# Side-chain swaps in a minibinder against a Rhizobium GIY-YIG nuclease family protein

The target is a GIY-YIG nuclease family protein from Rhizobium.

Target sequence: MTDSPIPGVYSIVCKPTGDKWVGSSDDIIQALRDHFTCLADGVHVWHFQRLYDLHSPSAFECYVIAETEDEKQRLDAEQHFLDTGKFSLNIDRNARKLEPRPKGLPLHRPTNINPRKIEIA

Starting binder: SKEYKKIAKKYAKLFKKNKKKLLKAFLKDESEKVGIFYQRLAIILVKVRKNYPSLYRKLKKSMKRIIKMLKEGKGKSKKTKKKLVKELLKEDAQ

All structures and binding effects described here come from computation, not from measurement.

## Phenylalanine in place of Leu14, threonine in place of Gln39, phenylalanine in place of Tyr56

With these three binder swaps, the variant ranks far worse than the starting design, which remains the baseline. Gln39, in the binder's second helix, lies against target Trp21, Val45 and the Asn90–Asp92 loop, hydrogen-bonding to the backbone of Ile91 and Asp92. The shorter threonine reaches only Val45. In the third helix, Phe56 still meets target Cys38 but lacks the hydroxyl that bonded to Asp41. Phe14, in the first helix, keeps leucine's contact with target Leu98, so the other two swaps are likelier causes.

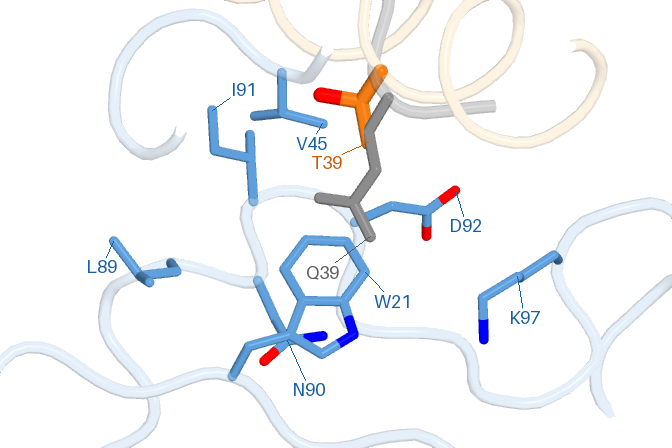
Threonine in place of Gln39 near target Trp21, Val45, Ile91 and Asp92, with the old side chain gray, the new one orange and target residues blue. These views use one predicted model apiece and draw its polar contacts as dashes; the description keeps to bonds found in a majority of the models.

## Isoleucine in place of Leu45, histidine in place of Arg49

Predicted binding is weaker than for the baseline. Both positions lie in the second helix. Arg49 forms a salt bridge with target Asp34, whereas histidine, shorter and mostly neutral, offers a hydrogen bond. Isoleucine branches closer to the backbone than leucine and only grazes target Val43, which binder Ile67 also leaves. Either swap could be responsible.

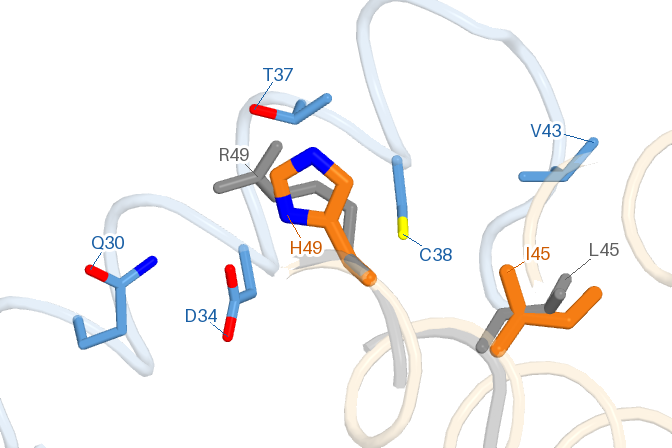
Histidine in place of Arg49 and isoleucine in place of Leu45, with target Asp34, Thr37 and Val43.

## Leucine in place of Asn18, glutamate in place of Gly35, lysine in place of Gln39

This variant is a far poorer predicted binder. Lys39 still reaches target Val45, Ile91 and Asp92, but loses Trp21 and the backbone hydrogen bonds. Its charged tip may suit this partly hydrophobic site less well than a neutral amide. Glu35, nearby in the second helix, gains contact with target Trp46, while Leu18 stays off the interface.

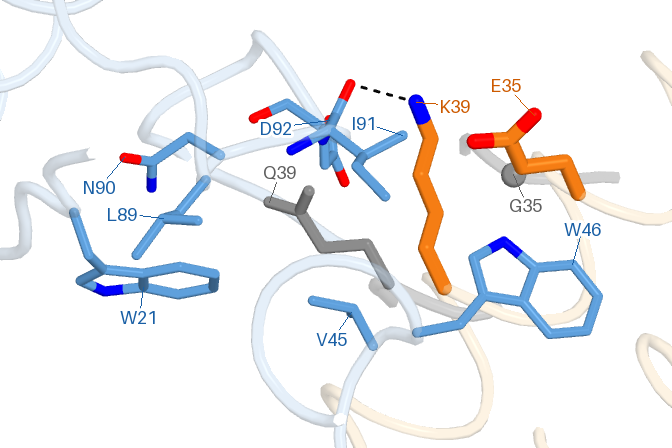
Lysine in place of Gln39 and glutamate in place of Gly35, near target Trp21, Val45, Trp46 and Asp92.

## Leucine in place of Ile43, aspartate in place of Arg49

The pair ranks worse. Leu43 preserves isoleucine's contacts with target Trp21 and Lys97. Asp49, however, puts a negative charge beside target Asp34, so repulsion where there was a salt bridge is the probable cost. The neighboring binder Lys50 also loses hold of target Gln30.

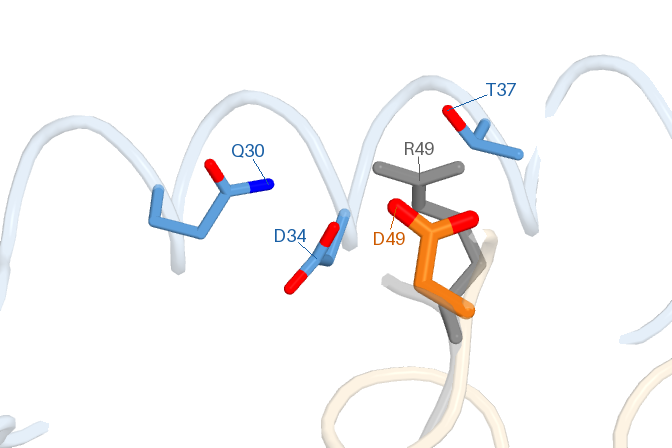
Aspartate in place of Arg49, with target Gln30, Asp34 and Thr37.

## Phenylalanine in place of Val34, lysine in place of Arg49

The variant is predicted to bind far more weakly. Lys49 keeps the positive charge, yet touches only target Thr37 and makes no bridge to Asp34. Arginine's longer reach and broad guanidinium group may matter as well as its charge. Binder position 34 makes no lasting target contact before or after, though a bulky ring there could disturb the binder's fold.

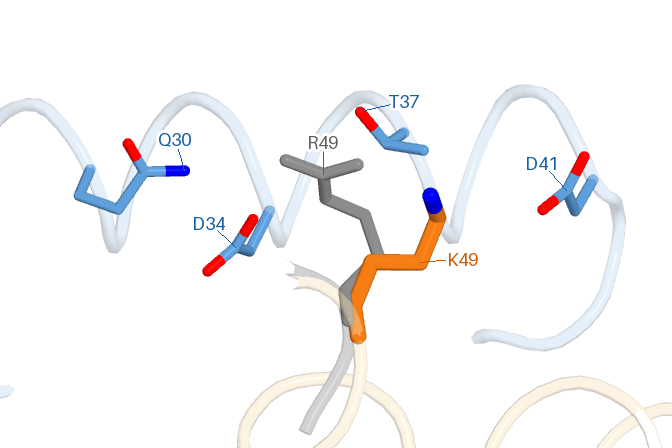
Lysine in place of Arg49, with target Asp34, Thr37 and Asp41.

## Histidine in place of Gln39, glutamate in place of Arg40

Here the binder ranks worse. His39 retains much of glutamine's footprint, including the bond to the target's Asp92 backbone. Next door, Arg40 forms a salt bridge with Asp92 and a hydrogen bond to the target's Lys97 backbone. Glutamate gives up both and brings like charges together, making it the stronger suspect.

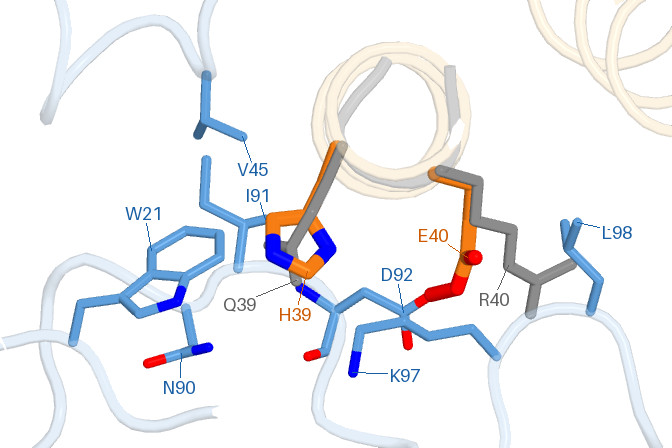
Histidine in place of Gln39 and glutamate in place of Arg40, near target Trp21, Asp92 and Lys97.

## Lysine in place of Tyr38, isoleucine in place of Arg40, asparagine in place of Ile67

Predicted binding becomes far weaker. Tyr38, in the second helix, covers target His44, Val45 and Trp46 and bonds to the His44 backbone; lysine only skims them. Ile40 cannot form a salt bridge with target Asp92. In the third helix, polar Asn67 abandons isoleucine's hydrophobic contact with target Val43. Several patches loosen at once, so their shares cannot be separated.

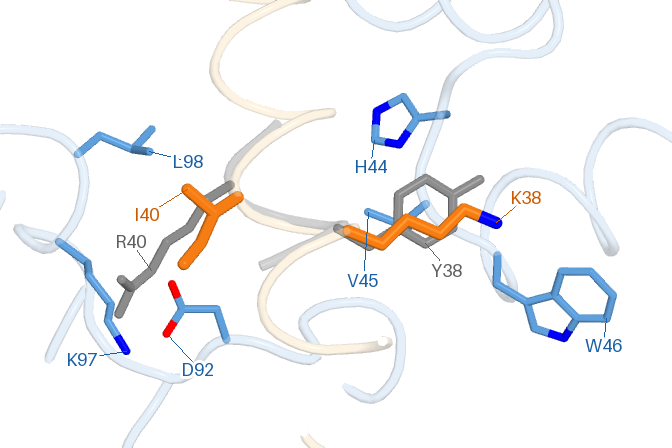
Lysine in place of Tyr38 and isoleucine in place of Arg40, with target His44, Trp46, Asp92 and Lys97.

## Methionine in place of Gln39, glutamine in place of Lys64

These swaps give a much poorer predicted binder. Methionine is close to glutamine in size and still meets target Trp21 and Val45, but it has no amide and loses the Asn90–Asp92 loop. Gln64, in the third helix, drops lysine's contact with target Val43. Both losses may contribute.

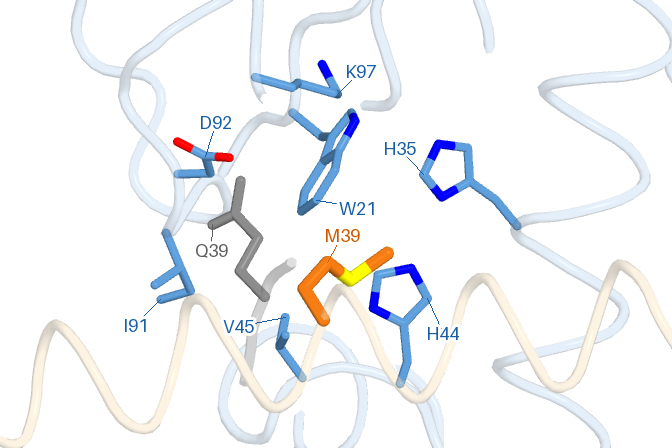
Methionine in place of Gln39, among target Trp21, Val45, Ile91 and Asp92.

## Tyrosine in place of Ile36, valine in place of Leu45, arginine in place of Lys60

The combination ranks far worse. Tyr36, in the second helix, only brushes target Asp92, where isoleucine sat snugly, and the shorter Val45 no longer reaches target Val43. In the third helix, Arg60 loses lysine's salt bridge to target Asp41 despite carrying the same charge. Unchanged binder residues also lose target Trp21 and His35, suggesting that the whole binder has shifted.

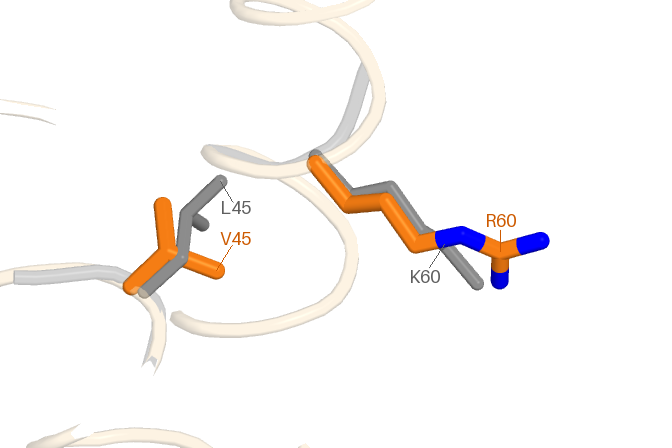
Arginine in place of Lys60 and valine in place of Leu45, with the old binder laid onto the new pose and no target residue near enough to draw.

## Asparagine in place of Gln39, histidine in place of Arg49, serine in place of Ala93

This variant ranks about level with the baseline and is not kept. Asn39, a shorter amide, contacts target Val45 and Ile91 without glutamine's backbone bonds. His49 again hydrogen-bonds to target Asp34, and Ser93, in the fourth helix, is away from the interface. Neither glutamine's bonds nor the Arg49 salt bridge appears indispensable, although a gain from one swap could be hiding a loss from another.

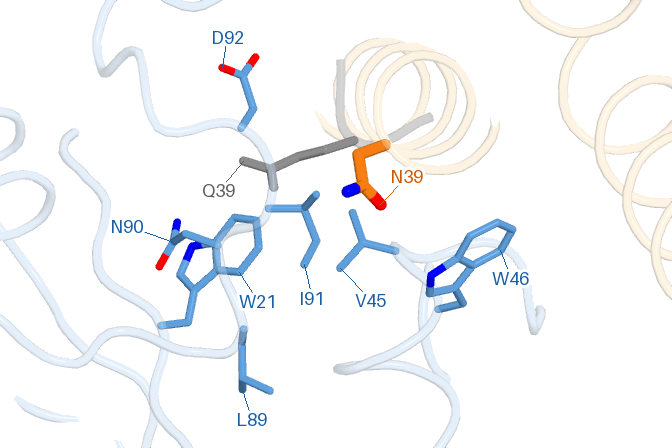
Asparagine in place of Gln39, with target Trp21, Val45, Ile91 and Asp92.

## Glutamine in place of Arg49, phenylalanine in place of Tyr56

The binder is predicted to bind worse. Neutral Gln49 makes only glancing contact with target Asp34. Phe56 stays against target Cys38 but cannot hydrogen-bond to Asp41. Each swap removes a partner for an acidic residue on the same target helix, which plausibly explains the decline.

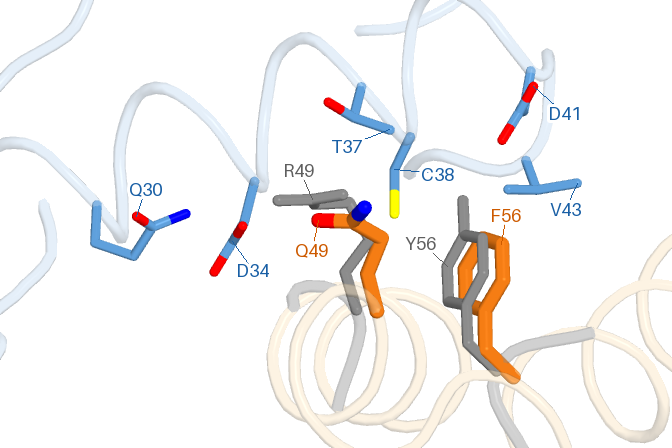
Glutamine in place of Arg49 and phenylalanine in place of Tyr56, with target Asp34, Cys38 and Asp41.

## Asparagine in place of Gln39, phenylalanine in place of Lys50

The variant is a better predicted binder and becomes the baseline, carrying both swaps forward. Asn39 rests against target Val45 and Ile91 and here bonds to the Trp46 backbone. Phe50, in the loop after the second helix, gives up lysine's hydrogen bond to target Gln30 but stays against that residue. Binder Arg40, Ala42 and Arg49 add contacts with target Leu98, Val45 and Cys38, respectively. The helix may be seated better, but neither swap is tested alone.

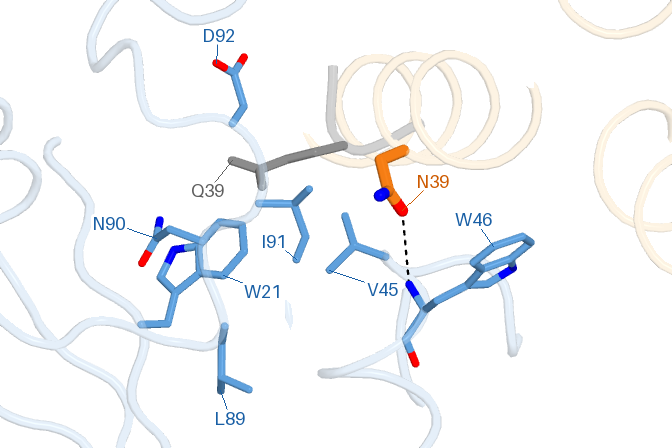
Asparagine in place of Gln39, beside target Val45, Trp46 and Ile91.

## Asparagine in place of Gly35, glycine in place of Asn39, isoleucine in place of Val46

Predicted binding is essentially unchanged, and the baseline stands. Gly39 loses nearly all of asparagine's contacts, but Asn35, one turn away, forms a hydrogen bond with target Trp46 and may compensate. In the second helix, Ile46 keeps valine's contacts with target His35, Cys38 and His44 while losing Asp34. A slightly larger aliphatic group seems tolerable there.

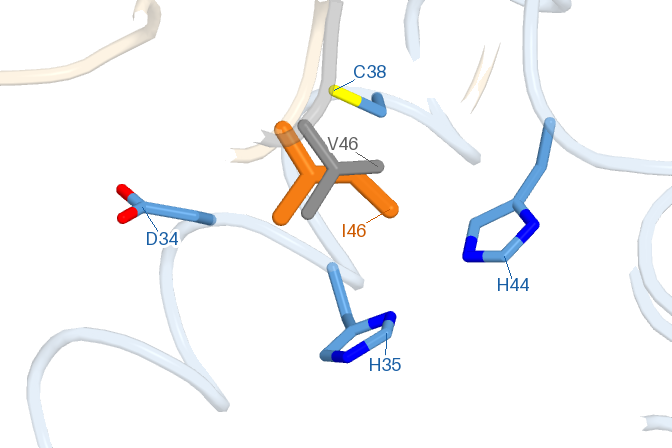
Isoleucine in place of Val46, with target Asp34, His35, Cys38 and His44.

## Isoleucine in place of Val46, phenylalanine in place of Tyr56

This pairing ranks worse. Ile46 now retains all of valine's target neighbors, while Phe56 again forfeits the hydrogen bond to target Asp41. Since Ile46 was tolerated in the previous variant, the missing tyrosine hydroxyl is the likelier cause.

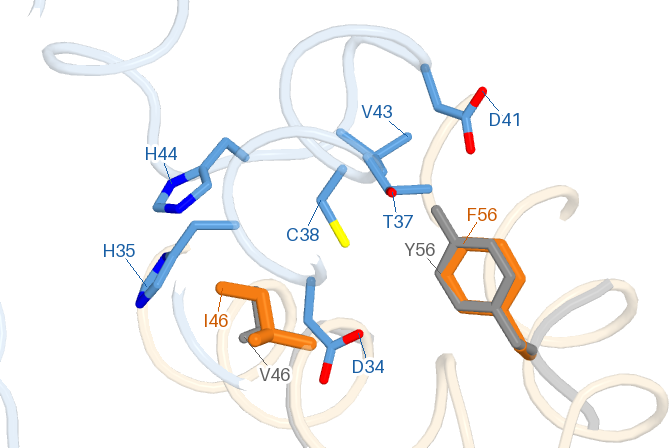
Isoleucine in place of Val46 and phenylalanine in place of Tyr56, with target His35, Cys38 and Asp41.

## Glutamate in place of Leu14, asparagine in place of Tyr56, glutamine in place of Lys60

Predicted binding is far weaker. The complex cannot be modelled reliably, so only the old contacts offer clues. Tyr56 and Lys60 both engage target Asp41; asparagine is much shorter than tyrosine, and glutamine lacks lysine's charge. Glu14 also puts a charge where leucine met the target's hydrophobic Leu98.

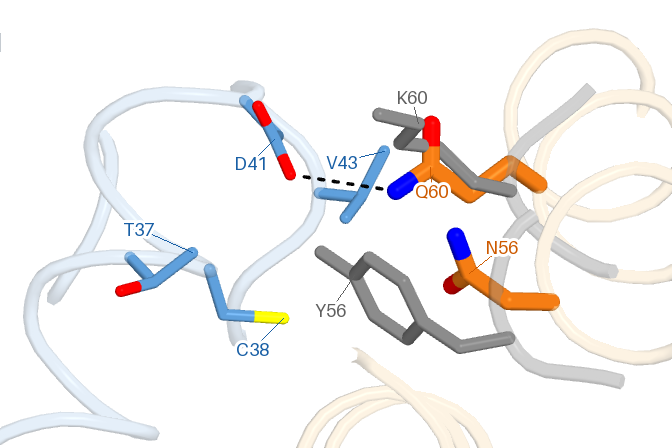
Glutamine in place of Lys60 and asparagine in place of Tyr56, with target Cys38 and Asp41.

## Glutamine in place of Tyr38, phenylalanine in place of Arg40, histidine in place of Tyr56

This set ranks far worse, and its position on the target is uncertain. In the baseline, Tyr38 bonds to the target's His44 backbone, Arg40 lies against target Leu98, and Tyr56 bonds to target Asp41. Phenylalanine removes a positive charge and histidine shortens the reach toward Asp41, but no individual swap can be blamed.

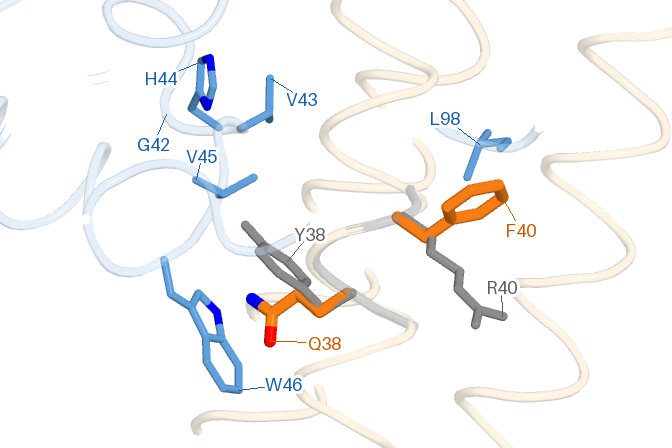
Glutamine in place of Tyr38 and phenylalanine in place of Arg40, laid onto the earlier design's pose near target His44, Trp46 and Leu98.

## Tryptophan in place of Asn39, tyrosine in place of Val46

The result is a far poorer predicted binder, with no dependable model of the complex. Asn39 sits against target Val45 and Ile91, and Val46 among target Asp34, His35, Cys38 and His44. Large rings at these closely surrounded positions probably keep the second helix from settling.

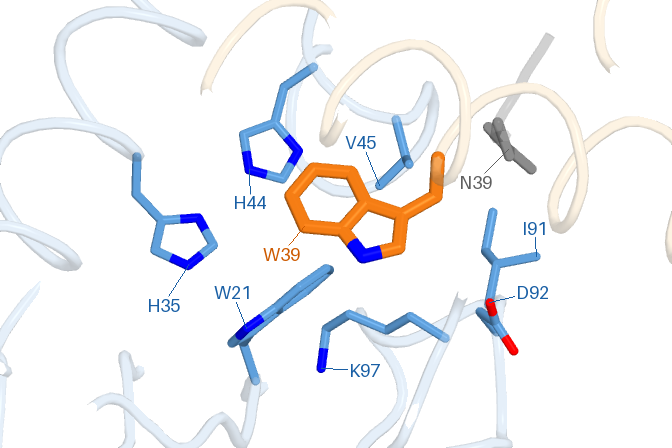
Tryptophan in place of Asn39, with target Trp21, His44, Val45 and Ile91.

## Glycine in place of Ala42, alanine in place of Val46

The variant is predicted to bind much more weakly, and again its placement is unresolved. Gly42 removes the methyl group that met target His44 and Val45, and can destabilize the second helix. Ala46 offers less surface than valine to target His35 and Cys38. Together they may hollow out the middle of the interface.

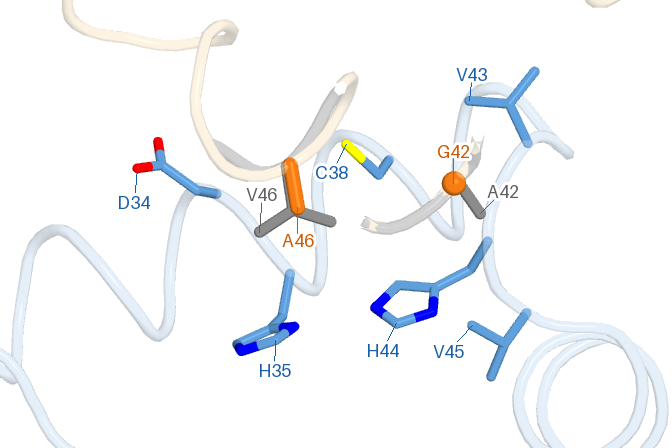
Alanine in place of Val46 and glycine in place of Ala42, laid onto the earlier design's pose near target His35, Cys38 and His44.

## Glutamine in place of Tyr38, arginine in place of Lys58, arginine in place of Lys82

This variant ranks better, and all three swaps are kept. Gln38 holds on to target Val45 but loses Trp46 and the His44 backbone bond. The new arginines, in the third and fourth helices, do not engage the target. Elsewhere, binder Lys10 gains a salt bridge to target Glu99 and binder Ile36 meets target Ile91 and Asp92, while the contacts added alongside Asn39 and Phe50 lapse. A small repositioning may help, but the swapped residues' own contacts do not explain the gain.

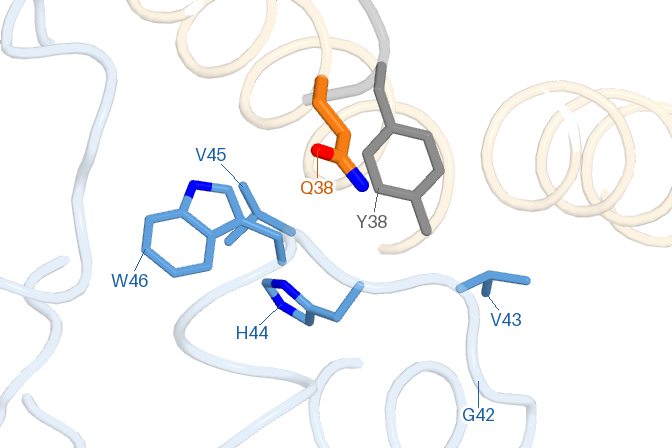
Glutamine in place of Tyr38, beside target His44, Val45 and Trp46.

## The final design

The best design overall carries Gln38, Asn39, Phe50, Arg58 and Arg82, and ranks far better than the start.

Final binder: SKEYKKIAKKYAKLFKKNKKKLLKAFLKDESEKVGIFQNRLAIILVKVRFNYPSLYRRLKKSMKRIIKMLKEGKGKSKKTKRKLVKELLKEDAQ

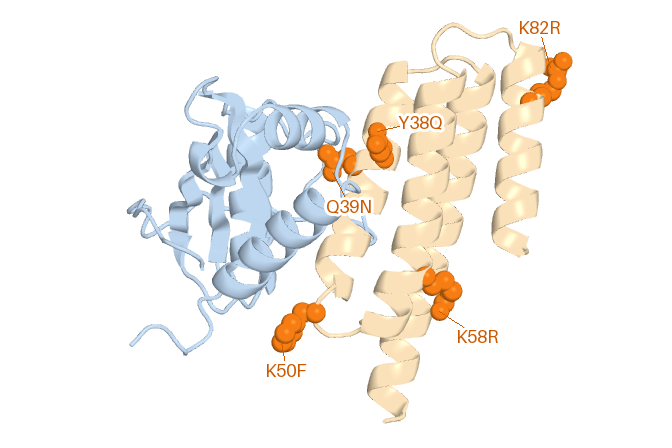
The final complex, with the target pale blue, the binder pale orange and side chains that differ from the start as orange spheres.

## What this target wants from a binder

The predictions favor a binder whose second helix carries the interface, supported by the third. Because swaps come in groups, preferences at single positions remain inferences.

The target's acidic residues favor complementary partners: binder Arg40 for Asp92, Arg49 for Asp34, and Tyr56 with Lys60 for Asp41. Every variant replacing Arg40, Tyr56 or Lys60 ranks worse, and histidine is the only substitute at 49 seen in a variant that holds level.

At binder position 39, the predictions favor a small amide. In the confidently modelled final complex, Asn39 meets target Trp21 and bonds to the backbone of Ile91 and Asp92, although those partners vary between models. Binder position 38 need not be aromatic, and 50 accepts phenylalanine.

Close-fitting nonpolar side chains suit the rest: binder Ala42 against target His44, Ile43 against Trp21, Val46 against His35 and Cys38, and Leu45, Met63 and Ile67 around Val43. The predictions argue against acidic residues at binder positions 40 and 49, large rings at 39 and 46, trimming 42 and 46 together, and assuming that lysine and arginine are interchangeable.